Side-chain swaps in an antibody Fv against FabZ

The target was FabZ, a gammaproteobacterial 3-hydroxyacyl-[acyl-carrier-protein] dehydratase: MIEHTEILPILPQRYPFLLVDRVLEVVPGEYCVAVKNITANEPQFTGHFPGNPIFPGMMLLEAMAQTAGVLAVKTRSEGLRERTAAVFVGVDNVRFRRPAIPGDQIIMRAELVTTKRNIWKFRCEAKIDGVLAAEAEILLTEKNL

The starting antibody Fv was: VH: QVQLVQSGAELKKPGSSVKVSCKASGYSFTFYNMNWVKQAPGQGLEWIGRIYPKNGKTHYNQDFKDKATLTVDKSTNTAYMELSSLRSEDTAVYYCARYEVIALADWGQGTLVTVSS VL: DIQMTQSPSTLSASVGDRVTITCKASENIKIFLSWYQQKPGKAPKLLIYGASTLQTGVPSRFSGSGSGTDFTLTISSLQPDDFATYYCGQSSPNLTTFGQGTKVEVK

Structure prediction before any mutation:
Amino acid sequence: MIEHTEILPILPQRYPFLLVDRVLEVVPGEYCVAVKNITANEPQFTGHFPGNPIFPGMMLLEAMAQTAGVLAVKTRSEGLRERTAAVFVGVDNVRFRRPAIPGDQIIMRAELVTTKRNIWKFRCEAKIDGVLAAEAEILLTEKNL
Amino acid sequence: QVQLVQSGAELKKPGSSVKVSCKASGYSFTFYNMNWVKQAPGQGLEWIGRIYPKNGKTHYNQDFKDKATLTVDKSTNTAYMELSSLRSEDTAVYYCARYEVIALADWGQGTLVTVSS
Amino acid sequence: DIQMTQSPSTLSASVGDRVTITCKASENIKIFLSWYQQKPGKAPKLLIYGASTLQTGVPSRFSGSGSGTDFTLTISSLQPDDFATYYCGQSSPNLTTFGQGTKVEVK
Repeated sequence: MIEHTEILPILPQRYPFLLVDRVLEVVPGEYCVAVKNITANEPQFTGHFPGNPIFPGMMLLEAMAQTAGVLAVKTRSEGLRERTAAVFVGVDNVRFRRPAIPGDQIIMRAELVTTKRNIWKFRCEAKIDGVLAAEAEILLTEKNL
Repeated sequence: QVQLVQSGAELKKPGSSVKVSCKASGYSFTFYNMNWVKQAPGQGLEWIGRIYPKNGKTHYNQDFKDKATLTVDKSTNTAYMELSSLRSEDTAVYYCARYEVIALADWGQGTLVTVSS
Repeated sequence: DIQMTQSPSTLSASVGDRVTITCKASENIKIFLSWYQQKPGKAPKLLIYGASTLQTGVPSRFSGSGSGTDFTLTISSLQPDDFATYYCGQSSPNLTTFGQGTKVEVK
């Protein structure tokens, strides 16, 4: 298990865009499972939507991508590289099946499909109470910042 | 719905081998570890090992490293466990179980293997 | 090697009783402890994972607590369906270790 403070050297994102609260497990070359808790005081709810807080589907996609980013860092033989970030190359087969709201806990799973040069393909899922809330195929690459 | 359906009971002589199958449905077979567990008559649960179907990578309990061989057929979503050089102490019910969210979440119905002279 | 020790080995109880089963790990396993229920002739069933999280469809009378090395399964009010053998288990991707089991039987 990787506690939130231990995620900080792994992922470059920070508040309010760091969407991984905890990593439950990571197996290099295979998969990563992470947690995002949805709370009422998150800044995006002031606009999404006033009086009706719904966690944005695009942020759920980002949470899955950050989970994949953890897997990528832990899979690399060289370990963590300073001043690099995993950025989207593309997404495929994205489905949002259930809205996430304050009080929900999202369990994200990212599975390594393949790597080619510096492009990483992942199969990602997000579940709430054991029920699929989102899924996507996510392509990431490393970029120097 | 996740289902794991195992092959039927086997009656074997000492020194032979047996191959137990576990056909998976209701999830993405390739991306979840499949585990095997032994339960001898009247005894507890003993972990044998696991296989990750995507890459075929295995990890074994040291006690089973020379006894069990785990394989998969991704085209049929089926996991296999082969037990070699069967002895009477290999008589047990053998389960397949899918690893999800830090636990063995889904279990097959079990396969009784009986080794008798 | 991680060893899991359950206590007690056998427990006699009546419907309505509060039942407590303990599990000790030989080393710190954080929250990576699960509880399984098994009835005779049936496969084990996952009840609790992550020490305290109920699996979907498990009645709320089951609860788990603990972290590190000491863990507890509690059944708040025993029902007829709960007479079974219970196993704790430590699970990681490359190692699973079970306790020896606790049989809960009719008093």

Binder residues carry H: or L: for the heavy or light chain, target residues have no prefix, and numbering is sequential along each chain. All structures and effects on binding were computed, not measured.

The site lay mostly on strands, with an acidic side at E25 and E30, hydrophobic spots at L24, V27 and V113, and mixed charges at R109, E111, R123, E125 and K127. Each round was built on the reference, the best design so far, which at first was the starting Fv.

Round 1 tried H:N33->D/H:I102->L. H:N33 in CDR-H1 had grazed E30 and Y31, and H:I102 in CDR-H3 had grazed L24 and E25. With these swaps in place, the binder was predicted to underperform the reference badly. No reliable pose emerged. An aspartate near E30 may have been repelled.

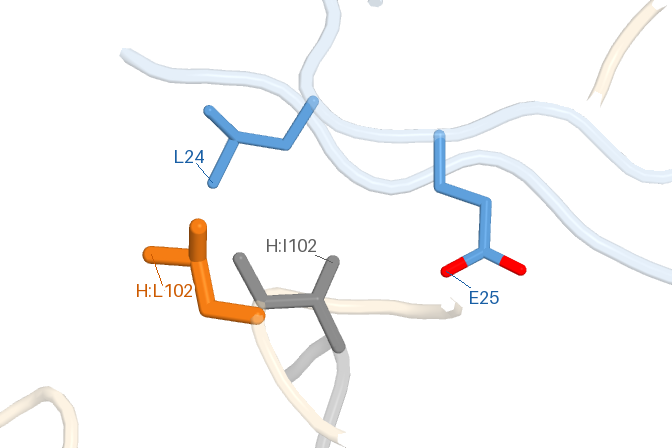
H:I102->L beside L24 and E25, with the old side chain gray, the new one orange and target residues blue. Dashes in these pictures mark polar contacts in a single prediction; a bond that most other predictions lack is treated as absent in the text.

Round 2 tried H:K54->R/H:Y99->R. H:K54 in CDR-H2 had rested on V113 and hydrogen-bonded to its backbone, while H:Y99 in CDR-H3 had hydrogen-bonded to E25. The variant probably bound worse, by the prediction. Its placement was too uncertain to blame either swap.

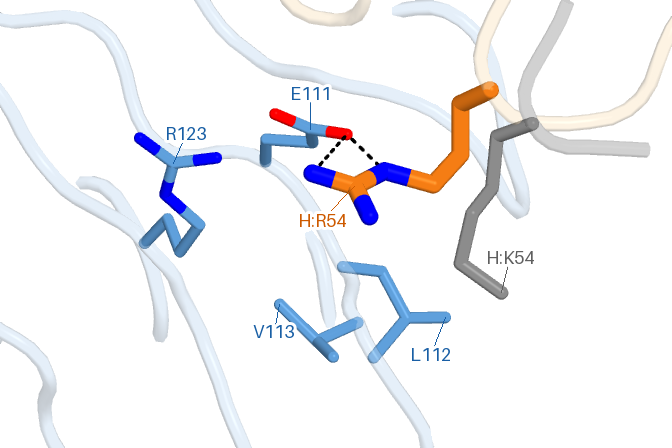
H:K54->R with E111, L112, V113 and R123.

Round 3 tried H:G56->D/H:I102->L. H:G56 in CDR-H2 had made no steady contact, and H:I102 had only brushed L24 and E25. The variant was predicted to bind better and became the reference. H:L102 settled against L24, while H:D56 stayed off the target. Leucine's shape may have suited that hydrophobic spot, though neither swap was isolated. Its presence here pointed to H:N33->D as the likelier problem in round 1.

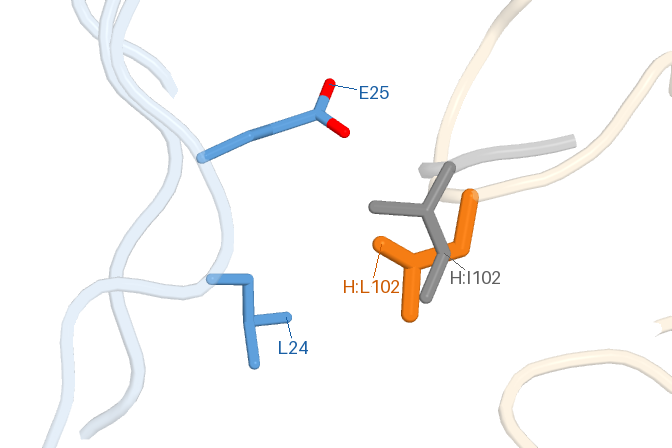
H:I102->L with L24 and E25.

Round 4 tried H:S28->Q/H:Y52->H. H:S28 in CDR-H1 had skimmed R123, and H:Y52 in CDR-H2 had lain against E30 and Y31. The modelled variant engaged the target far less strongly than the reference did, with no dependable pose. The smaller, more polar histidine may have covered Y31 poorly.

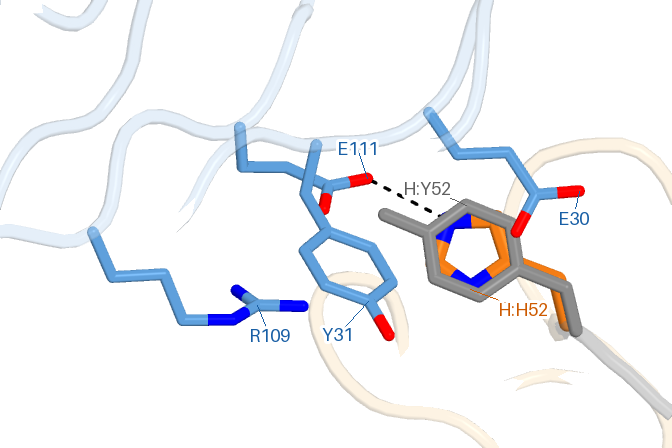
H:Y52->H with E30, Y31, R109 and E111.

Round 5 tried H:Y32->F/H:Y52->H. H:Y32 in CDR-H1 had leaned on R109 and hydrogen-bonded to E125, and H:Y52 had covered E30 and Y31. With both in place, the binder was predicted to fall far short of the reference and could not be placed reliably. Phenylalanine lacked the hydroxyl for E125, but the histidine shared with round 4 was also a suspect.

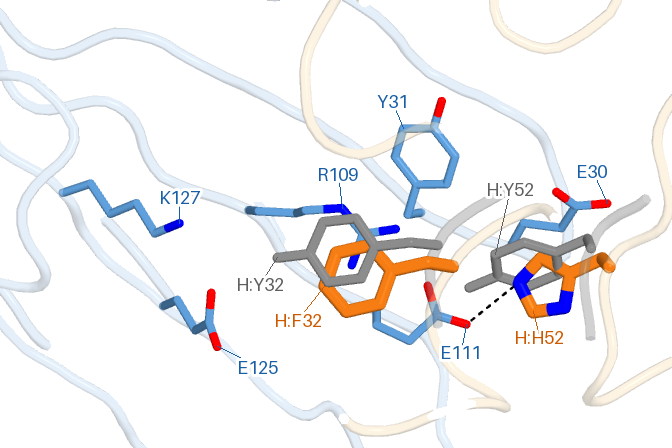
H:Y32->F/H:Y52->H with E30, Y31, R109 and E125.

Round 6 tried H:K54->Y, replacing the lysine that had held the V113 backbone. The variant probably bound much worse, as computed. Its pose was unresolved, but a rigid ring plausibly could not reproduce the reach and hydrogen bond of a flexible amine-tipped chain.

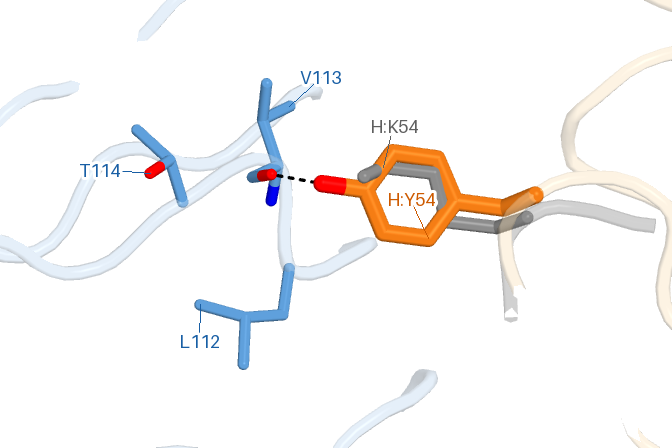
H:K54->Y with L112, V113 and T114.

Round 7 tried H:S28->Y/H:Y32->M/L:P93->N. H:S28 had brushed R123, H:Y32 had met R109 and E125, and L:P93 in CDR-L3 had sat against E25 and V27. The variant was predicted to bind far worse, and no trustworthy pose was found. Losing the packing of either the tyrosine or the proline ring could have contributed.

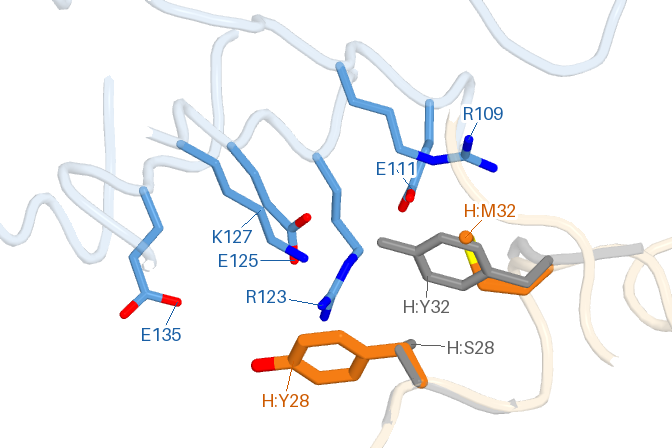
H:S28->Y/H:Y32->M, laid onto the reference pose, with R109, R123 and E125.

Round 8 tried H:N33->F/H:K54->A/H:Y99->R. H:N33 had grazed E30 and Y31, H:K54 had held V113, and H:Y99 had bonded to E25. The modelled variant engaged the target much less strongly than the reference did. H:F33 met Y31, and H:R99 formed a salt bridge with E25 and a hydrogen bond to Y31. However, H:A54 only skimmed E111, H:F31 left V113, and H:R50 lost its salt bridge with E30. Those losses apparently outweighed the gains.

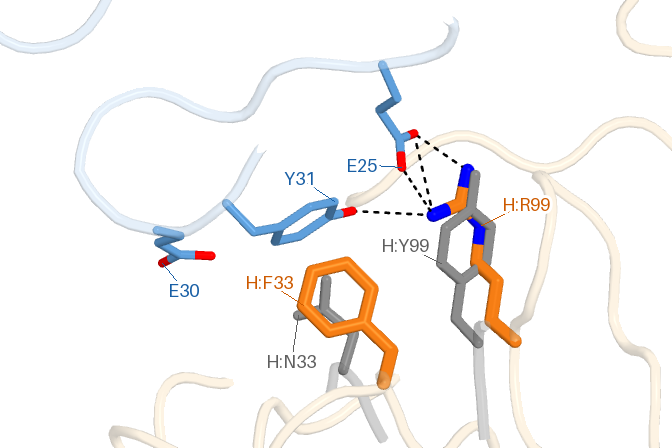
H:N33->F/H:Y99->R with E25, E30 and Y31.

Round 9 tried H:Y99->R alone, where tyrosine had touched and hydrogen-bonded to E25. With it in place, the binder was predicted to outbind the reference, and replaced it. H:R99 formed a salt bridge with E25, L:F32 gained contact with L24, and L:T56 bonded to the D129 backbone. A positive charge likely suited E25 better than a hydroxyl, suggesting that the accompanying swaps had caused the losses in rounds 2 and 8.

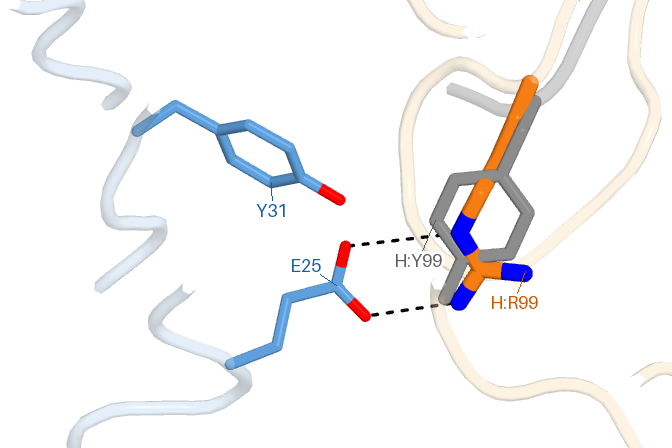
H:Y99->R with E25 and Y31.

Round 10 tried H:F31->R/H:L102->K. H:F31 in CDR-H1 had lain across E111, V113 and R123, its backbone bonded to R109, and H:L102 had rested on L24 and E25. The variant probably bound far worse, by the prediction, and had no clear pose. Both swaps put charge where nonpolar side chains had packed, which may have been costly.

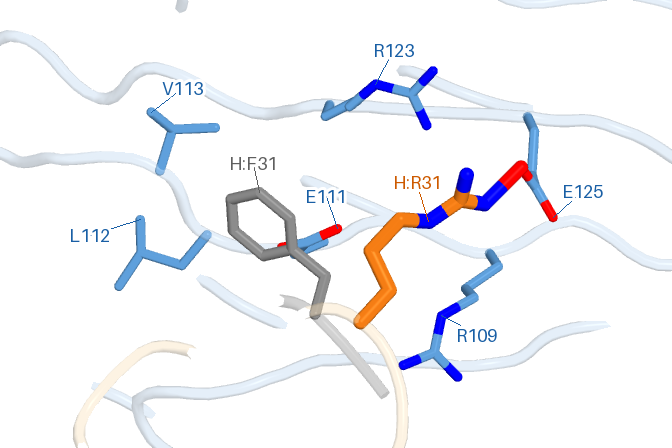
H:F31->R with R109, E111, V113 and R123.

Round 11 tried H:R50->W/L:K30->Y. H:R50 in CDR-H2 had paired with E30, and L:K30 in CDR-L1 had touched M1. The variant was computed to bind much worse. Its placement was uncertain, but trading a salt bridge for a bulky neutral ring was a plausible cause.

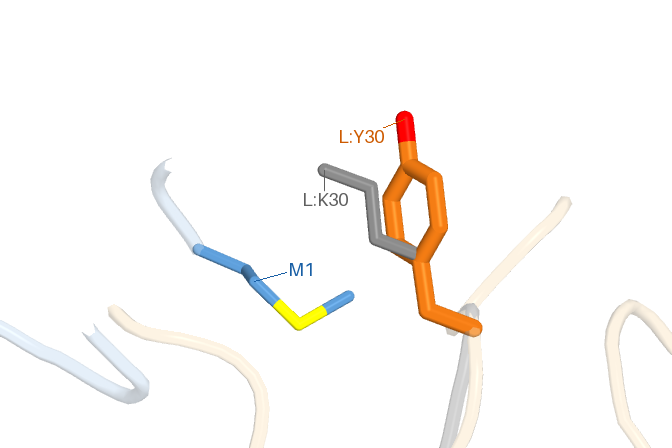
L:K30->Y, laid onto the reference pose, with M1.

Round 12 tried H:Y32->R, where tyrosine had leaned on R109 and bonded to E125. The modelled variant engaged the target about as strongly as the reference did and was not kept. H:R32 still lay against R109 and formed salt bridges with E111 and E125, while H:S28 bonded to R123. Repulsion from nearby R109 and K127 may have cancelled the gains.

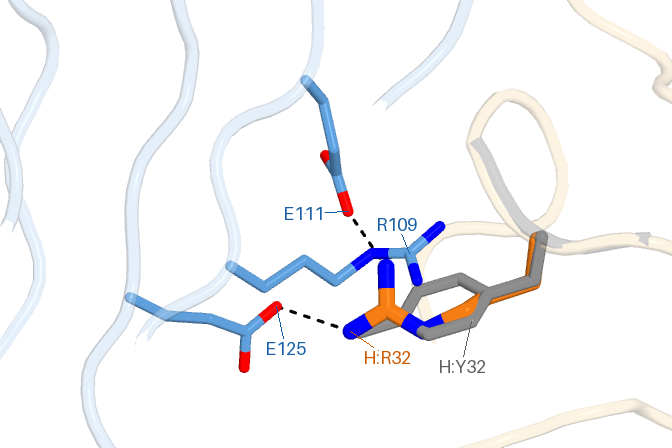
H:Y32->R with R109, E111 and E125.

Round 13 tried H:N33->S/H:K57->N. H:N33 had grazed E30 and Y31, and H:K57 in CDR-H2 had scarcely reached E30. With both in place, the binder was predicted to outbind the reference and took over that role. H:N57 hydrogen-bonded to E30, while H:S33 made no steady contact. The contacts of H:N55 with E30, H:V101 with I107 and L:T56 with D129 disappeared. Either the new bond or a smaller residue at H:33 could have helped.

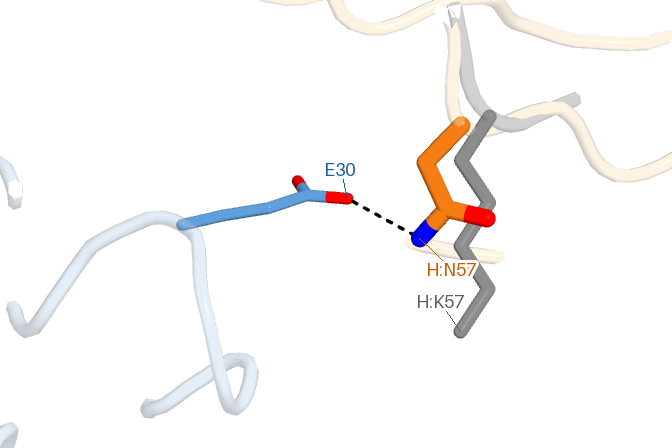
H:K57->N with E30.

Round 14 tried H:A105->Q/L:F32->M/L:T96->N. L:F32 in CDR-L1 had rested on M1, while H:A105 in CDR-H3 and L:T96 in CDR-L3 had lacked lasting contacts. The variant probably bound better, as computed, and became the reference. None of the new side chains steadily touched the target, so their contacts did not explain the gain. CDR-H3 may have shifted, since H:V101 gained E25 and V33, the H:E100 backbone bonded to R109, and H:L102 stopped packing against E25.

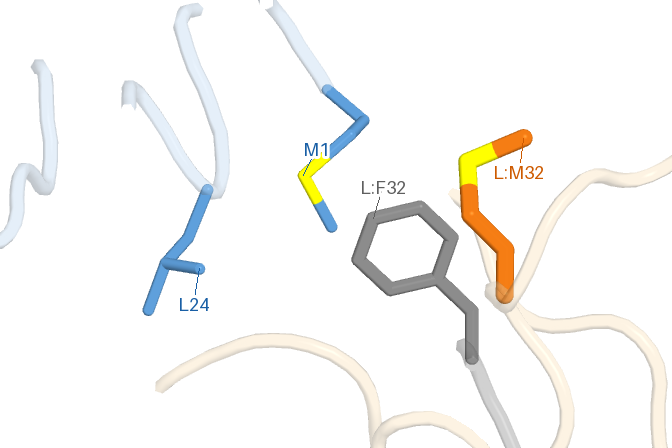
L:F32->M with M1 and L24.

Round 15 tried H:F31->R/H:L102->V. H:F31 had covered E111, V113 and R123, and H:L102 had touched L24 while its backbone bonded to E25. The variant was predicted to bind far worse. H:R31 formed salt bridges with E111 and E125 but left V113 and sat near the like charge of R123. H:V102 touched L24 and E25 without the backbone bond, and H:Y52 lost its hold on Y31 and the E30 backbone. New charge pairs seemingly could not repay these losses.

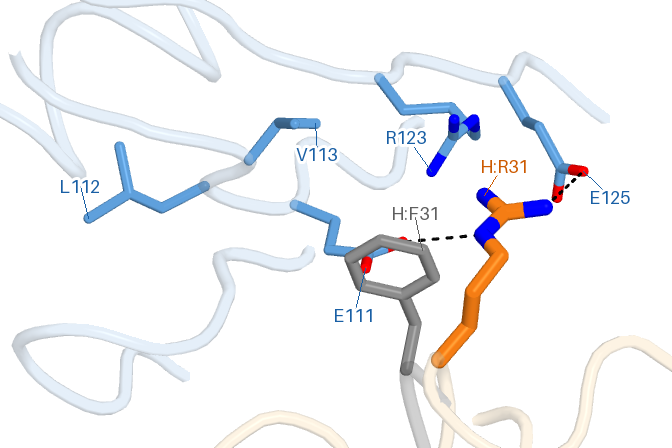
H:F31->R with E111, V113, R123 and E125.

Round 16 tried H:L102->V/L:P93->I. H:L102 had held L24 and E25, and L:P93 had sat against E25 and V27. The modelled variant engaged the target far less strongly than the reference did. H:V102 again packed without the backbone bond, L:I93 kept only V27, and H:V101 lost E25 and V33. The beta-branched replacements may have disturbed the fit around E25.

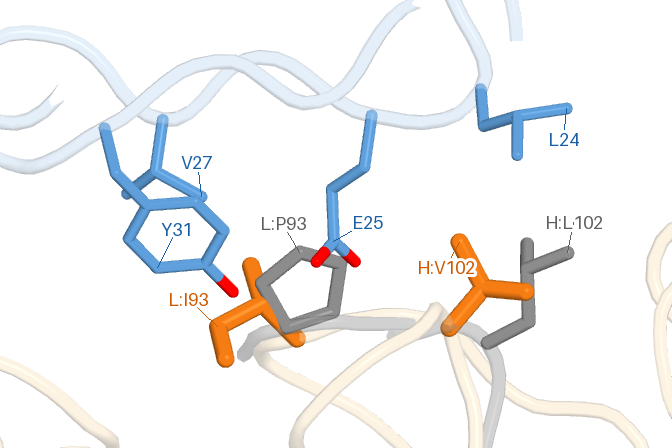
H:L102->V/L:P93->I with L24, E25, V27 and Y31.

Round 17 tried H:S28->I/H:Y32->W. H:S28 had skimmed R123, and H:Y32 had leaned on R109. With both in place, the binder was predicted to underperform the reference by a wide margin. H:I28 made no steady contact, while H:W32 spread over Y31, V33 and R109. H:F31 moved from E111 and V113 onto R109, and H:Y52 traded its bond with the E30 backbone for one with R109. The larger ring may have displaced its neighbours.

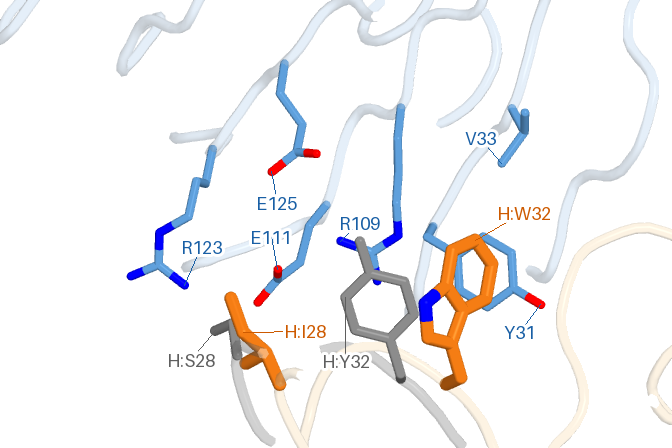
H:S28->I/H:Y32->W with Y31, V33, R109 and R123.

The best design came from round 14 and was predicted to bind far better than the start, with a confidently modelled interface. It carried H:N33->S/H:G56->D/H:K57->N/H:Y99->R/H:I102->L/H:A105->Q/L:F32->M/L:T96->N.

Its sequence was: VH: QVQLVQSGAELKKPGSSVKVSCKASGYSFTFYSMNWVKQAPGQGLEWIGRIYPKNDNTHYNQDFKDKATLTVDKSTNTAYMELSSLRSEDTAVYYCARREVLALQDWGQGTLVTVSS VL: DIQMTQSPSTLSASVGDRVTITCKASENIKIMLSWYQQKPGKAPKLLIYGASTLQTGVPSRFSGSGSGTDFTLTISSLQPDDFATYYCGQSSPNLNTFGQGTKVEVK

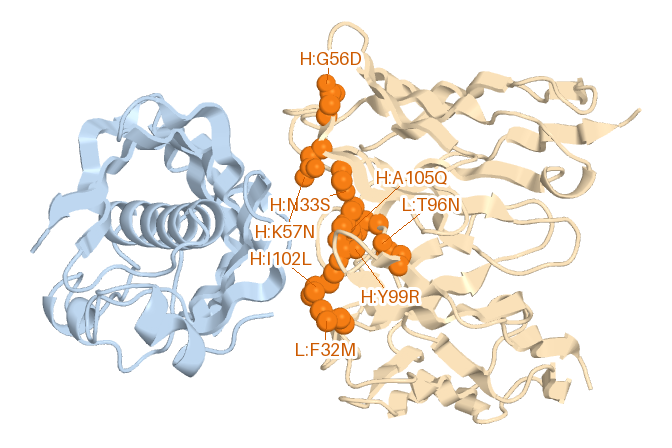
The final complex, with the target pale blue, the binder pale orange and side chains that differ from the start as orange spheres.

On the acidic side, the predictions favored arginine at H:99 for E25, the only gain traced to a single swap, along with arginine at H:50 and asparagine at H:57 for E30. For packing they favored phenylalanine at H:31 over V113, tyrosine at H:52 on Y31, leucine at H:102 on L24 and proline at L:93 on V27, though these preferences came from combined swaps. Lysine was preferred at H:54 for the V113 backbone, and H:32 accepted tyrosine or arginine against R109.

The predictions argued against an acid at H:33, histidine at H:52, bulky rings at H:50 or H:54, tryptophan at H:32, and valine or lysine at H:102. Extra salt bridges into the mixed charges around E111 brought no predicted gain, and designs fared better when H:F31 stayed packed there.